Q: The target is a TPM domain-containing protein from Leeuwenhoekiella.

Target sequence: MPSGSPKASSVFPKQKGSVNDFENILSESEEEELTRKIQELESATSNQIAVVTLVSIKPYSTIESYAFDLANYWGVGMEEKDNGIVIALGKELKQIRIENSMGIQQGLTDSETKRIIEELMIPEFKQEKYYKGLLKGIEAISLQLK

Starting minibinder: RRLRFIRPEQAERLLAEMMREAAENGGRMSDKDRRRLIKLIFFLANPDGSLTYDIDNGTRRPR

Predicted structure:
């Protein structure tokens, strides 16, 4: 099995951890706090969240297709539980996407995810408060899944 | 390779395949396959997957 094919490794960055701030829009302490919240959820429920801030989606034309392939490339979640979530945020792209694996949707519906993005995250992102928007999103997701 | 994230079209094909295999086995399937089938059924009953939003106007972007 080829170790990260040259094409995939040149398109997708290596996952650094639970929070992957490639756009450098979070301070180190903000990354640490978000990581702590994500790890608390994983310890309580096994559900896994990965946050990524996006420098580029090339060669993809949409964040939708990029985030889907990135989520599968990183392998977010546990294979047998299908319990991964990827939160992809592009400051310059001005887009946010949440990618839920199929096991998540039993406990976090699309309607609930829509409300979390629209009511809790977007208002903060509009004010360039990226950490606060991400924190509110993660806390609301955690409440629904616990 | 088993993807952790799937599209509705992939889920429909997988469900059909699992149902065909179960029919060939007299309706029997492993506990692992049964749990997967249940997840697929719930997923397809709520088809709107993950969401993308434009931050500036808060509008959901269709796929």
């Amino acid at each position: 099995m080829p170790s990260g094919s040259p094409k995939a490794s040149s398109v997708f960055p290596k996952q650094k951890g639970s929070v992957n701030d490639f756009e450098n829009i979070l301070s180190e302490s903000e990354e640490e706090e978000l990581t702590r919240k994500i790890q608390e959820l994983e310890s309580a429920t096994s559900n896994q969240i990965a946050v990524v801030t996006l420098v580029s989606i090339k060669p993809y034309s949409t964040i939708e297709s990029y985030a889907f392939d990135l989520a599968n490339y990183w392998g977010v979640g546990m294979e047998e539980k299908d319990n991964g979530i990827v939160i992809a945020l592009g400051k310059e792209l001005k887009q946010i996407r949440i990618e839920n694996s199929m096991g998540i949707q039993q406990g976090l519906t699309d309607s609930e995810t829509k409300r979390i993005i629209e009511e809790l995250m977007i208002p903060e992102f509009k004010q360039e408060k990226y950490y606060k928007g991400l924190l509110k999103g993660i806390e609301a997701i955690s409440l629904q899944l616990k | 390779r088993r993807l952790r994230f799937i599209r509705p079209e992939q889920a429909e094909r997988l469900l059909a395949e699992m149902m065909r295999e179960a029919a060939e086995n007299g309706g029997r399937m492993s506990d692992k396959d049964r749990r997967r089938l249940i997840k697929l059924i719930f997923f397809l009953a709520n088809p709107d997957g993950s969401l993308t939003y434009d931050i500036d106007n808060g509008t959901r972007r269709p796929r």

All structures and binding effects here, however plausible, are computed rather than measured.

Would T52->S + Y53->I make the binder better?

A: Probably not; it is predicted to be worse than the start, which remains the incumbent. On the binder's first strand, S52 keeps the hydrogen bond to target R97 but loses E64. I53 still pairs with the target's I96 backbone, but lacks the hydroxyl tyrosine offered to E118. Either loss could matter.

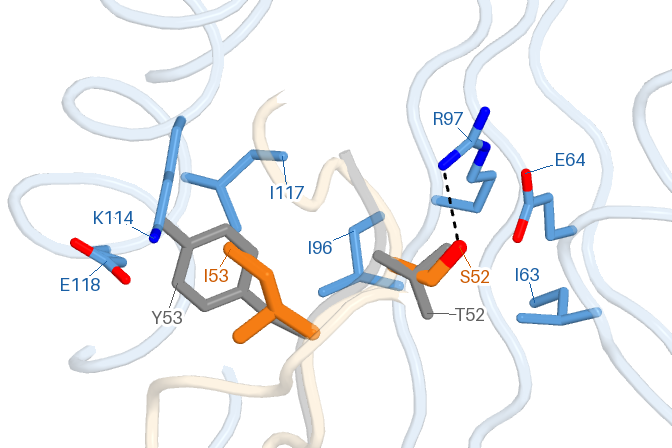
T52->S + Y53->I near target E64, R97 and E118, with old side chains gray, new ones orange and target residues blue. Throughout, dashed lines are the polar contacts of just the one model drawn; only those that persist from model to model count as bonds in the text.

Q: Is the I55->N + R61->H variant a stronger binder than the incumbent?

A: No, it is predicted to be far weaker, with no reliable placement on the target. Binder R61 only grazed the surface, whereas loop residue I55 lay against target K94, Q95, F125 and K126. Putting a polar amide in that greasy contact is the likelier culprit.

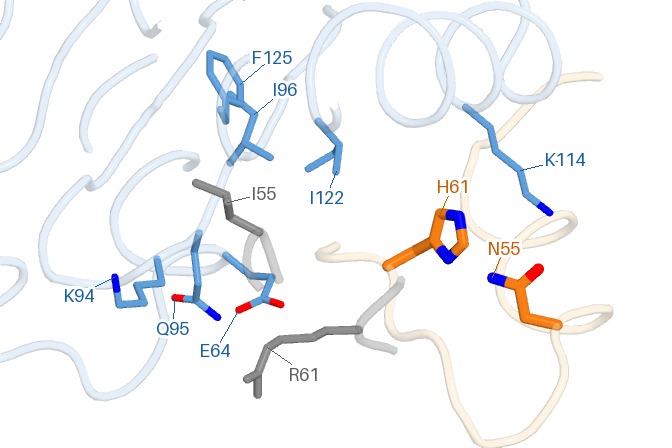
I55->N + R61->H laid onto the earlier pose, near target K94, Q95 and F125.

Q: Would K39->I + G49->E be preferred for engaging the target?

A: Yes, it is modelled to bind better and becomes the incumbent. On the binder's second helix, I39 gives up lysine's bonds to target E80 and D82 but stays against M102, a suitably hydrophobic partner. In the loop, glycine hardly reached target D110; E49 rests on it and hydrogen-bonds to S111. Either replacement could explain the gain.

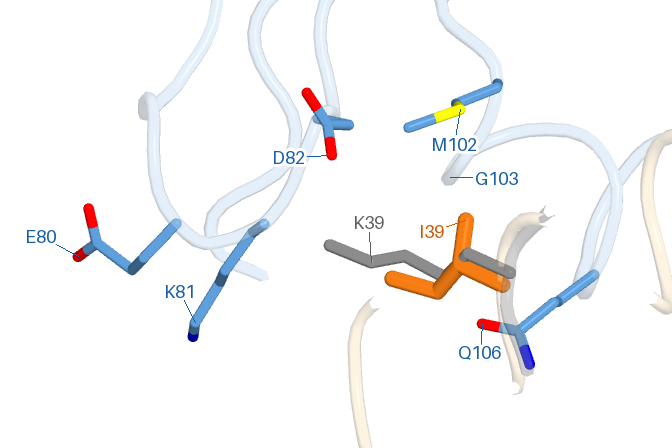
K39->I near target E80, D82 and M102.

Q: Tell me whether I39->N + L51->N affects binding.

A: It seems to: predicted binding weakens. Binder N39 adds a hydrogen bond to target Q106, and N51 bonds to D110 and K114. However, leucine's packing against target I98, K114 and I117 disappears, and the new bonds probably cannot repay the lost hydrophobic contact.

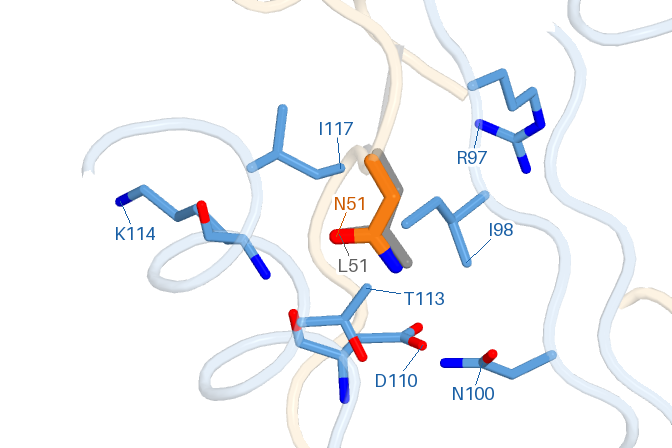
L51->N near target I98, D110, K114 and I117.

Q: Can I order R7->W + D54->E without worrying about losing binding?

A: No, binding is expected to drop. Binder W7 leans on target F68 as arginine did, and E54 gains a hydrogen bond to target Q95 that aspartate lacked. These contacts don't explain the decline.

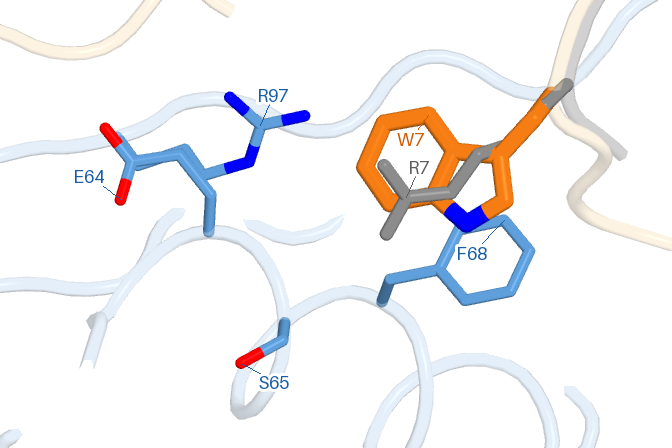
R7->W near target E64 and F68.

Q: Does F43->Y + E49->R favour binding or disfavour it?

A: Disfavours it, in the prediction. Binder Y43 keeps phenylalanine's contacts with target M102 and Q105. R49 loses the bond to target S111 and only brushes D110, despite their opposite charges, making it the likelier cause.

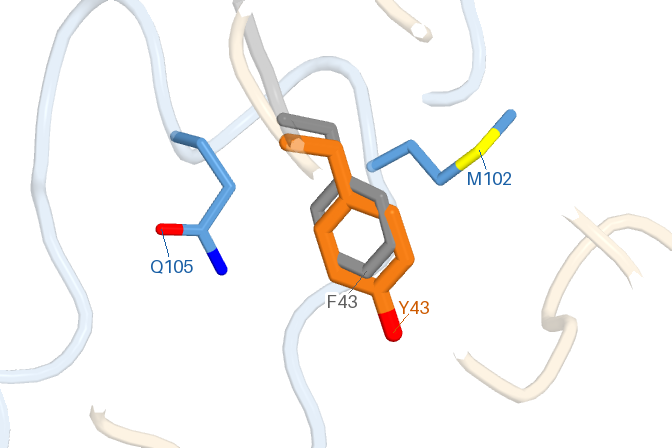
F43->Y beside target M102 and Q105.

Q: Would F5->M + F43->R make the binder better?

A: Probably not; it looks far worse, and the prediction finds no dependable pose. Binder F5 filled a pocket including target F68, A71, V76 and E99, while F43 covered M102. A flexible methionine and a charged arginine plausibly substitute poorly for these rings.

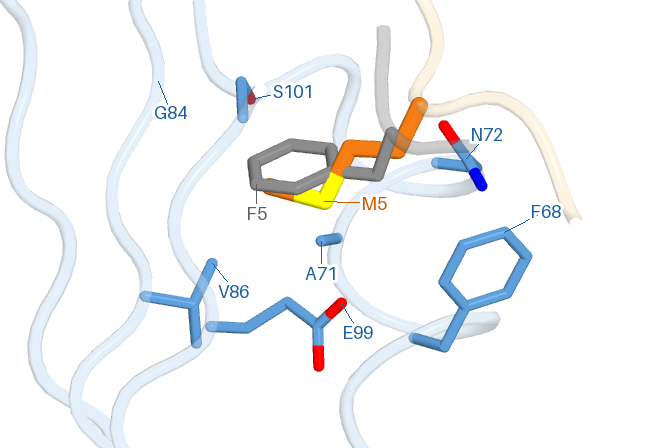
F5->M with target F68, A71, N72 and E99.

Q: Is R7->Y + L51->F a stronger binder than the incumbent?

A: No, it is predicted to be far weaker. Binder Y7 retains contact with target F68. Position 51, however, loses its backbone pairing with target I98 and keeps only K114 among its packing partners. The strand appears dislodged, though either replacement could be responsible.

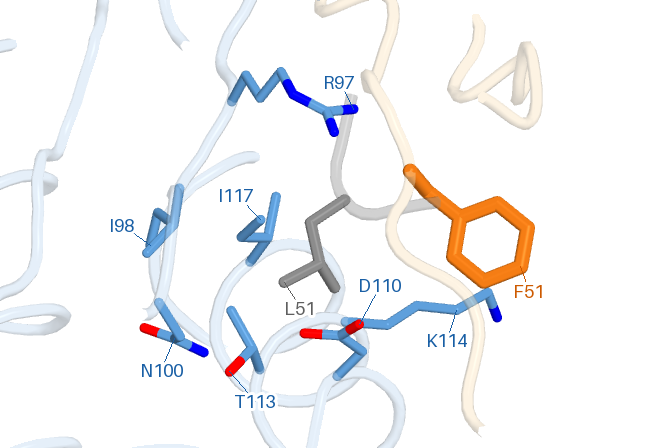
L51->F near target I98, T113 and K114.

Q: Would R4->T + F5->L be preferred for engaging the target?

A: No, the incumbent is modelled to bind far better. Binder R4 reached along the target's G75 to E79 loop, hydrogen-bonding to its backbone; threonine is too short to follow. L5 stays in the pocket but loses target V76, G84 and N100. Both losses probably count.

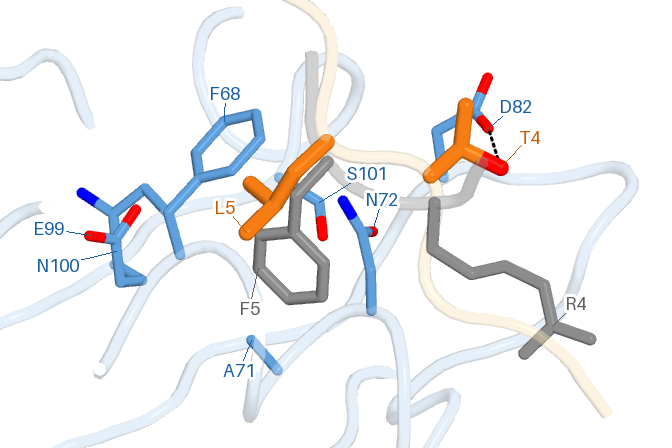
R4->T + F5->L near target F68, N72 and S101.

Q: Tell me whether F43->Y + E49->I affects binding.

A: It seems to: predicted binding improves, making this the incumbent. Binder Y43 stays on target M102. Position 49 leaves target D110 and S111 to lie against N100 and M102, with a backbone hydrogen bond to N100. Y43 also accompanied R49, so isoleucine is favoured over arginine here, perhaps because it seats the loop more snugly.

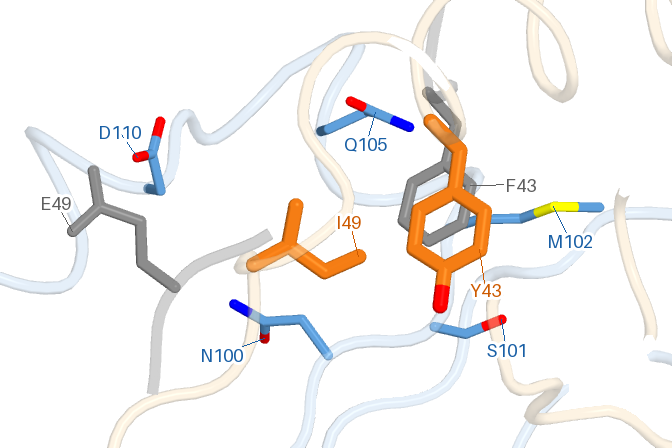
E49->I + F43->Y near target N100, M102 and Q105, with the old binder laid onto the new pose.

Q: Can I order R7->K + D54->Q without worrying about losing binding?

A: No, the prediction is a drop. Binder K7 still touches target F68, and Q54 newly touches Q95. Elsewhere, binder I49 and N46 lose hydrogen bonds to target N100 and D110, so the cost may be indirect.

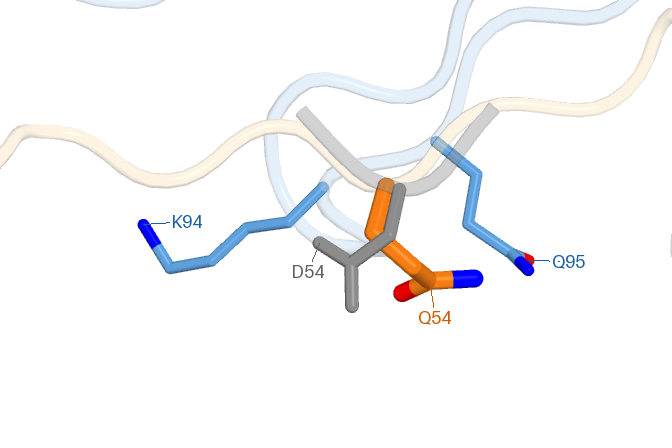
D54->Q near target K94 and Q95.

Q: Does R36->N + Y43->M favour binding or disfavour it?

A: Strongly disfavours it, as modelled. On the binder's second helix, R36 formed a salt bridge with target D82 and lay against M102; short, neutral asparagine does neither. M43 still meets M102, but without a ring. Binder R4 also loses its bond to target N72, suggesting a wider disturbance.

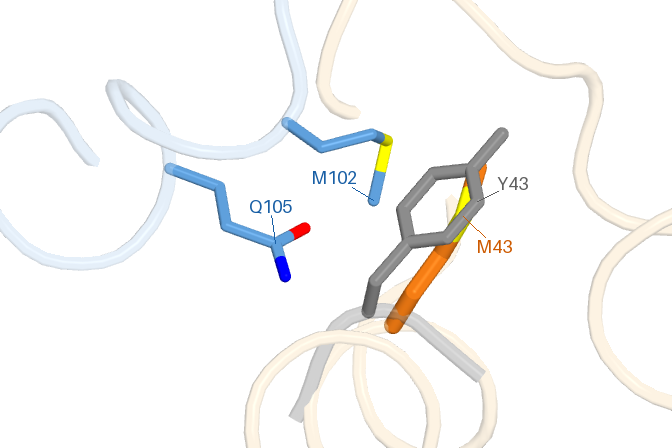
Y43->M beside target M102 and Q105.

Q: Would L51->F + R61->I make the binder better?

A: Probably, yes; it is predicted to improve and becomes the incumbent. This time binder F51 keeps its backbone pairing with target I98, and packs against D110, T113 and K114. I61 stays on target Q95 but surrenders the salt bridge to E64, which binder R7 takes up. Phenylalanine evidently can fit, casting suspicion on its earlier partner, Y7.

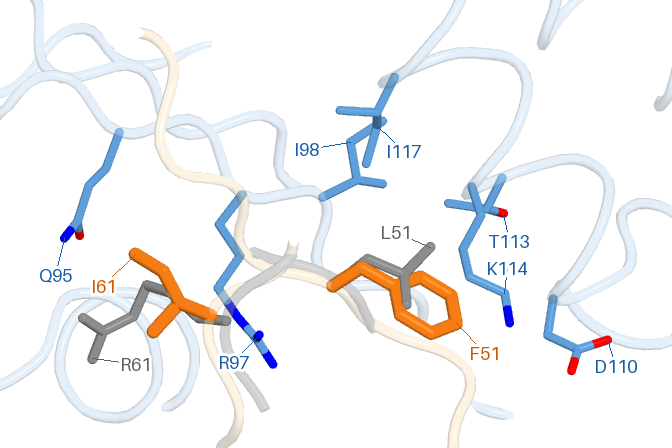
L51->F + R61->I near target Q95, I98, T113 and K114.

Q: Is R7->Y + S50->A a stronger binder than the incumbent?

A: No, it is predicted to be far weaker. Binder Y7 keeps target F68 but cannot form the salt bridge to E64. A50 loses serine's contact with target E99 and hydrogen bond to N100. Both may hurt, and both designs carrying Y7 fare very poorly.

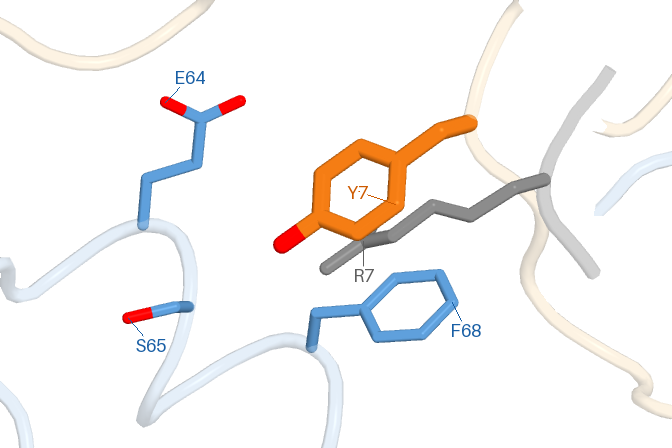
R7->Y near target E64 and F68.

Q: Would R4->A + F51->R be preferred for engaging the target?

A: No, the incumbent is expected to bind far better. Binder A4 abandons the target's G75 to E79 loop. R51 gains a salt bridge to target D110, but loses the I98 backbone pairing and sits near positively charged R97. Two anchors appear to loosen together.

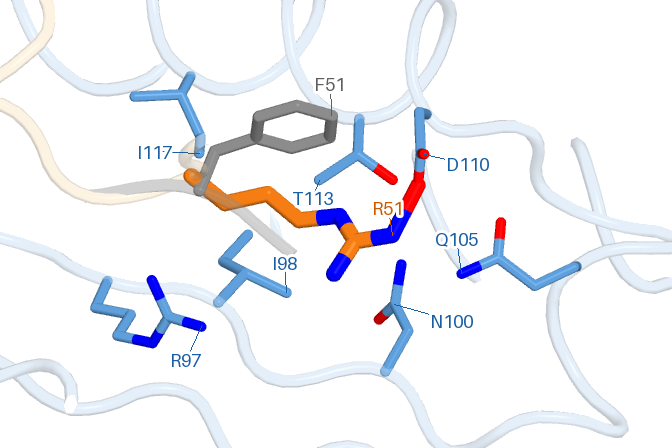
F51->R near target R97, I98 and D110.

Q: Tell me whether I6->V + F51->N affects binding.

A: It seems to: modelled binding weakens. Binder V6 still touches target M102, with a smaller side chain. N51 keeps the strand pairing and hydrogen-bonds to the backbone of target D110 and K114. As before, polar bonds here seem not to replace a large hydrophobic group.

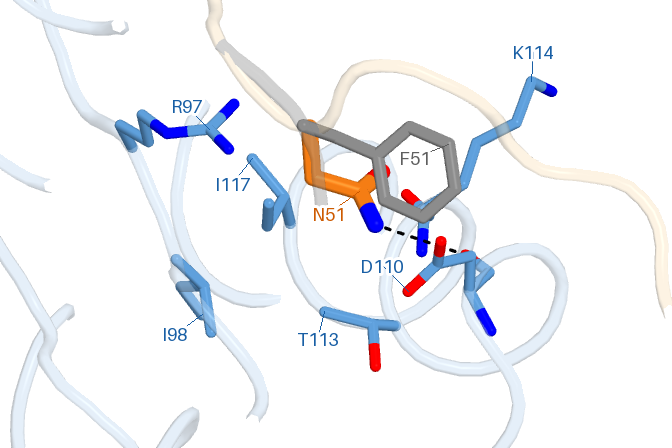
F51->N near target I98, D110 and K114.

Q: Can I order L3->M + N46->D without worrying about losing binding?

A: Yes, predicted binding holds about steady, so the incumbent stays. Binder M3 adds target F68 to its N72 contact. D46 keeps its backbone bond to target Q105, but trades a hydrogen bond to D110 for nearby like charge. The effects may cancel, or both be small.

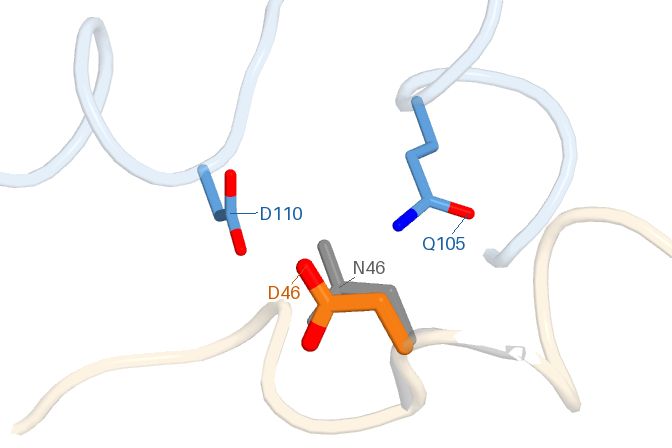
N46->D near target Q105 and D110.

Q: Which design is best overall?

A: The one carrying K39->I, F43->Y, G49->I, L51->F and R61->I. It is predicted to bind far better than the start, with a confidently modelled interface.

Final sequence: RRLRFIRPEQAERLLAEMMREAAENGGRMSDKDRRRLIILIFYLANPDISFTYDIDNGTRIPR

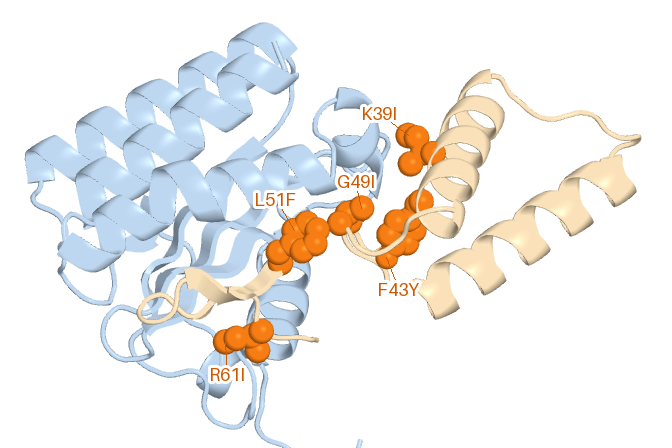
The final complex, with the target pale blue, the binder pale orange and side chains that differ from the start as orange spheres.

Q: What does this target want from a binder?

A: The predictions favour three gripping regions, although paired replacements leave individual contributions uncertain.

In the binder's opening loop, they favour long R4 against the target's G75 to E79 backbone, aromatic F5 in the pocket by F68, and R7 within reach of E64.

On the binder's second helix, they favour hydrophobic I39 and L40 and an aromatic residue at 43 around target M102, with R36 bridging to D82.

Along the binder's first strand and flanking loops, they favour I49 and S50 by target N100, and backbone pairing of binder 51, 53 and 55 with target I98, I96 and K94. Position 51 suits leucine or phenylalanine, T52 meets target R97, Y53 offers a hydroxyl to E118, and hydrophobic I55 lies against F125.

The predictions discourage shortening binder R4, F5 or R36, aromatic residues at 7, and polar replacements at 51 or 55. An added hydrogen bond or salt bridge seems a poor trade when it costs hydrophobic packing or strand pairing.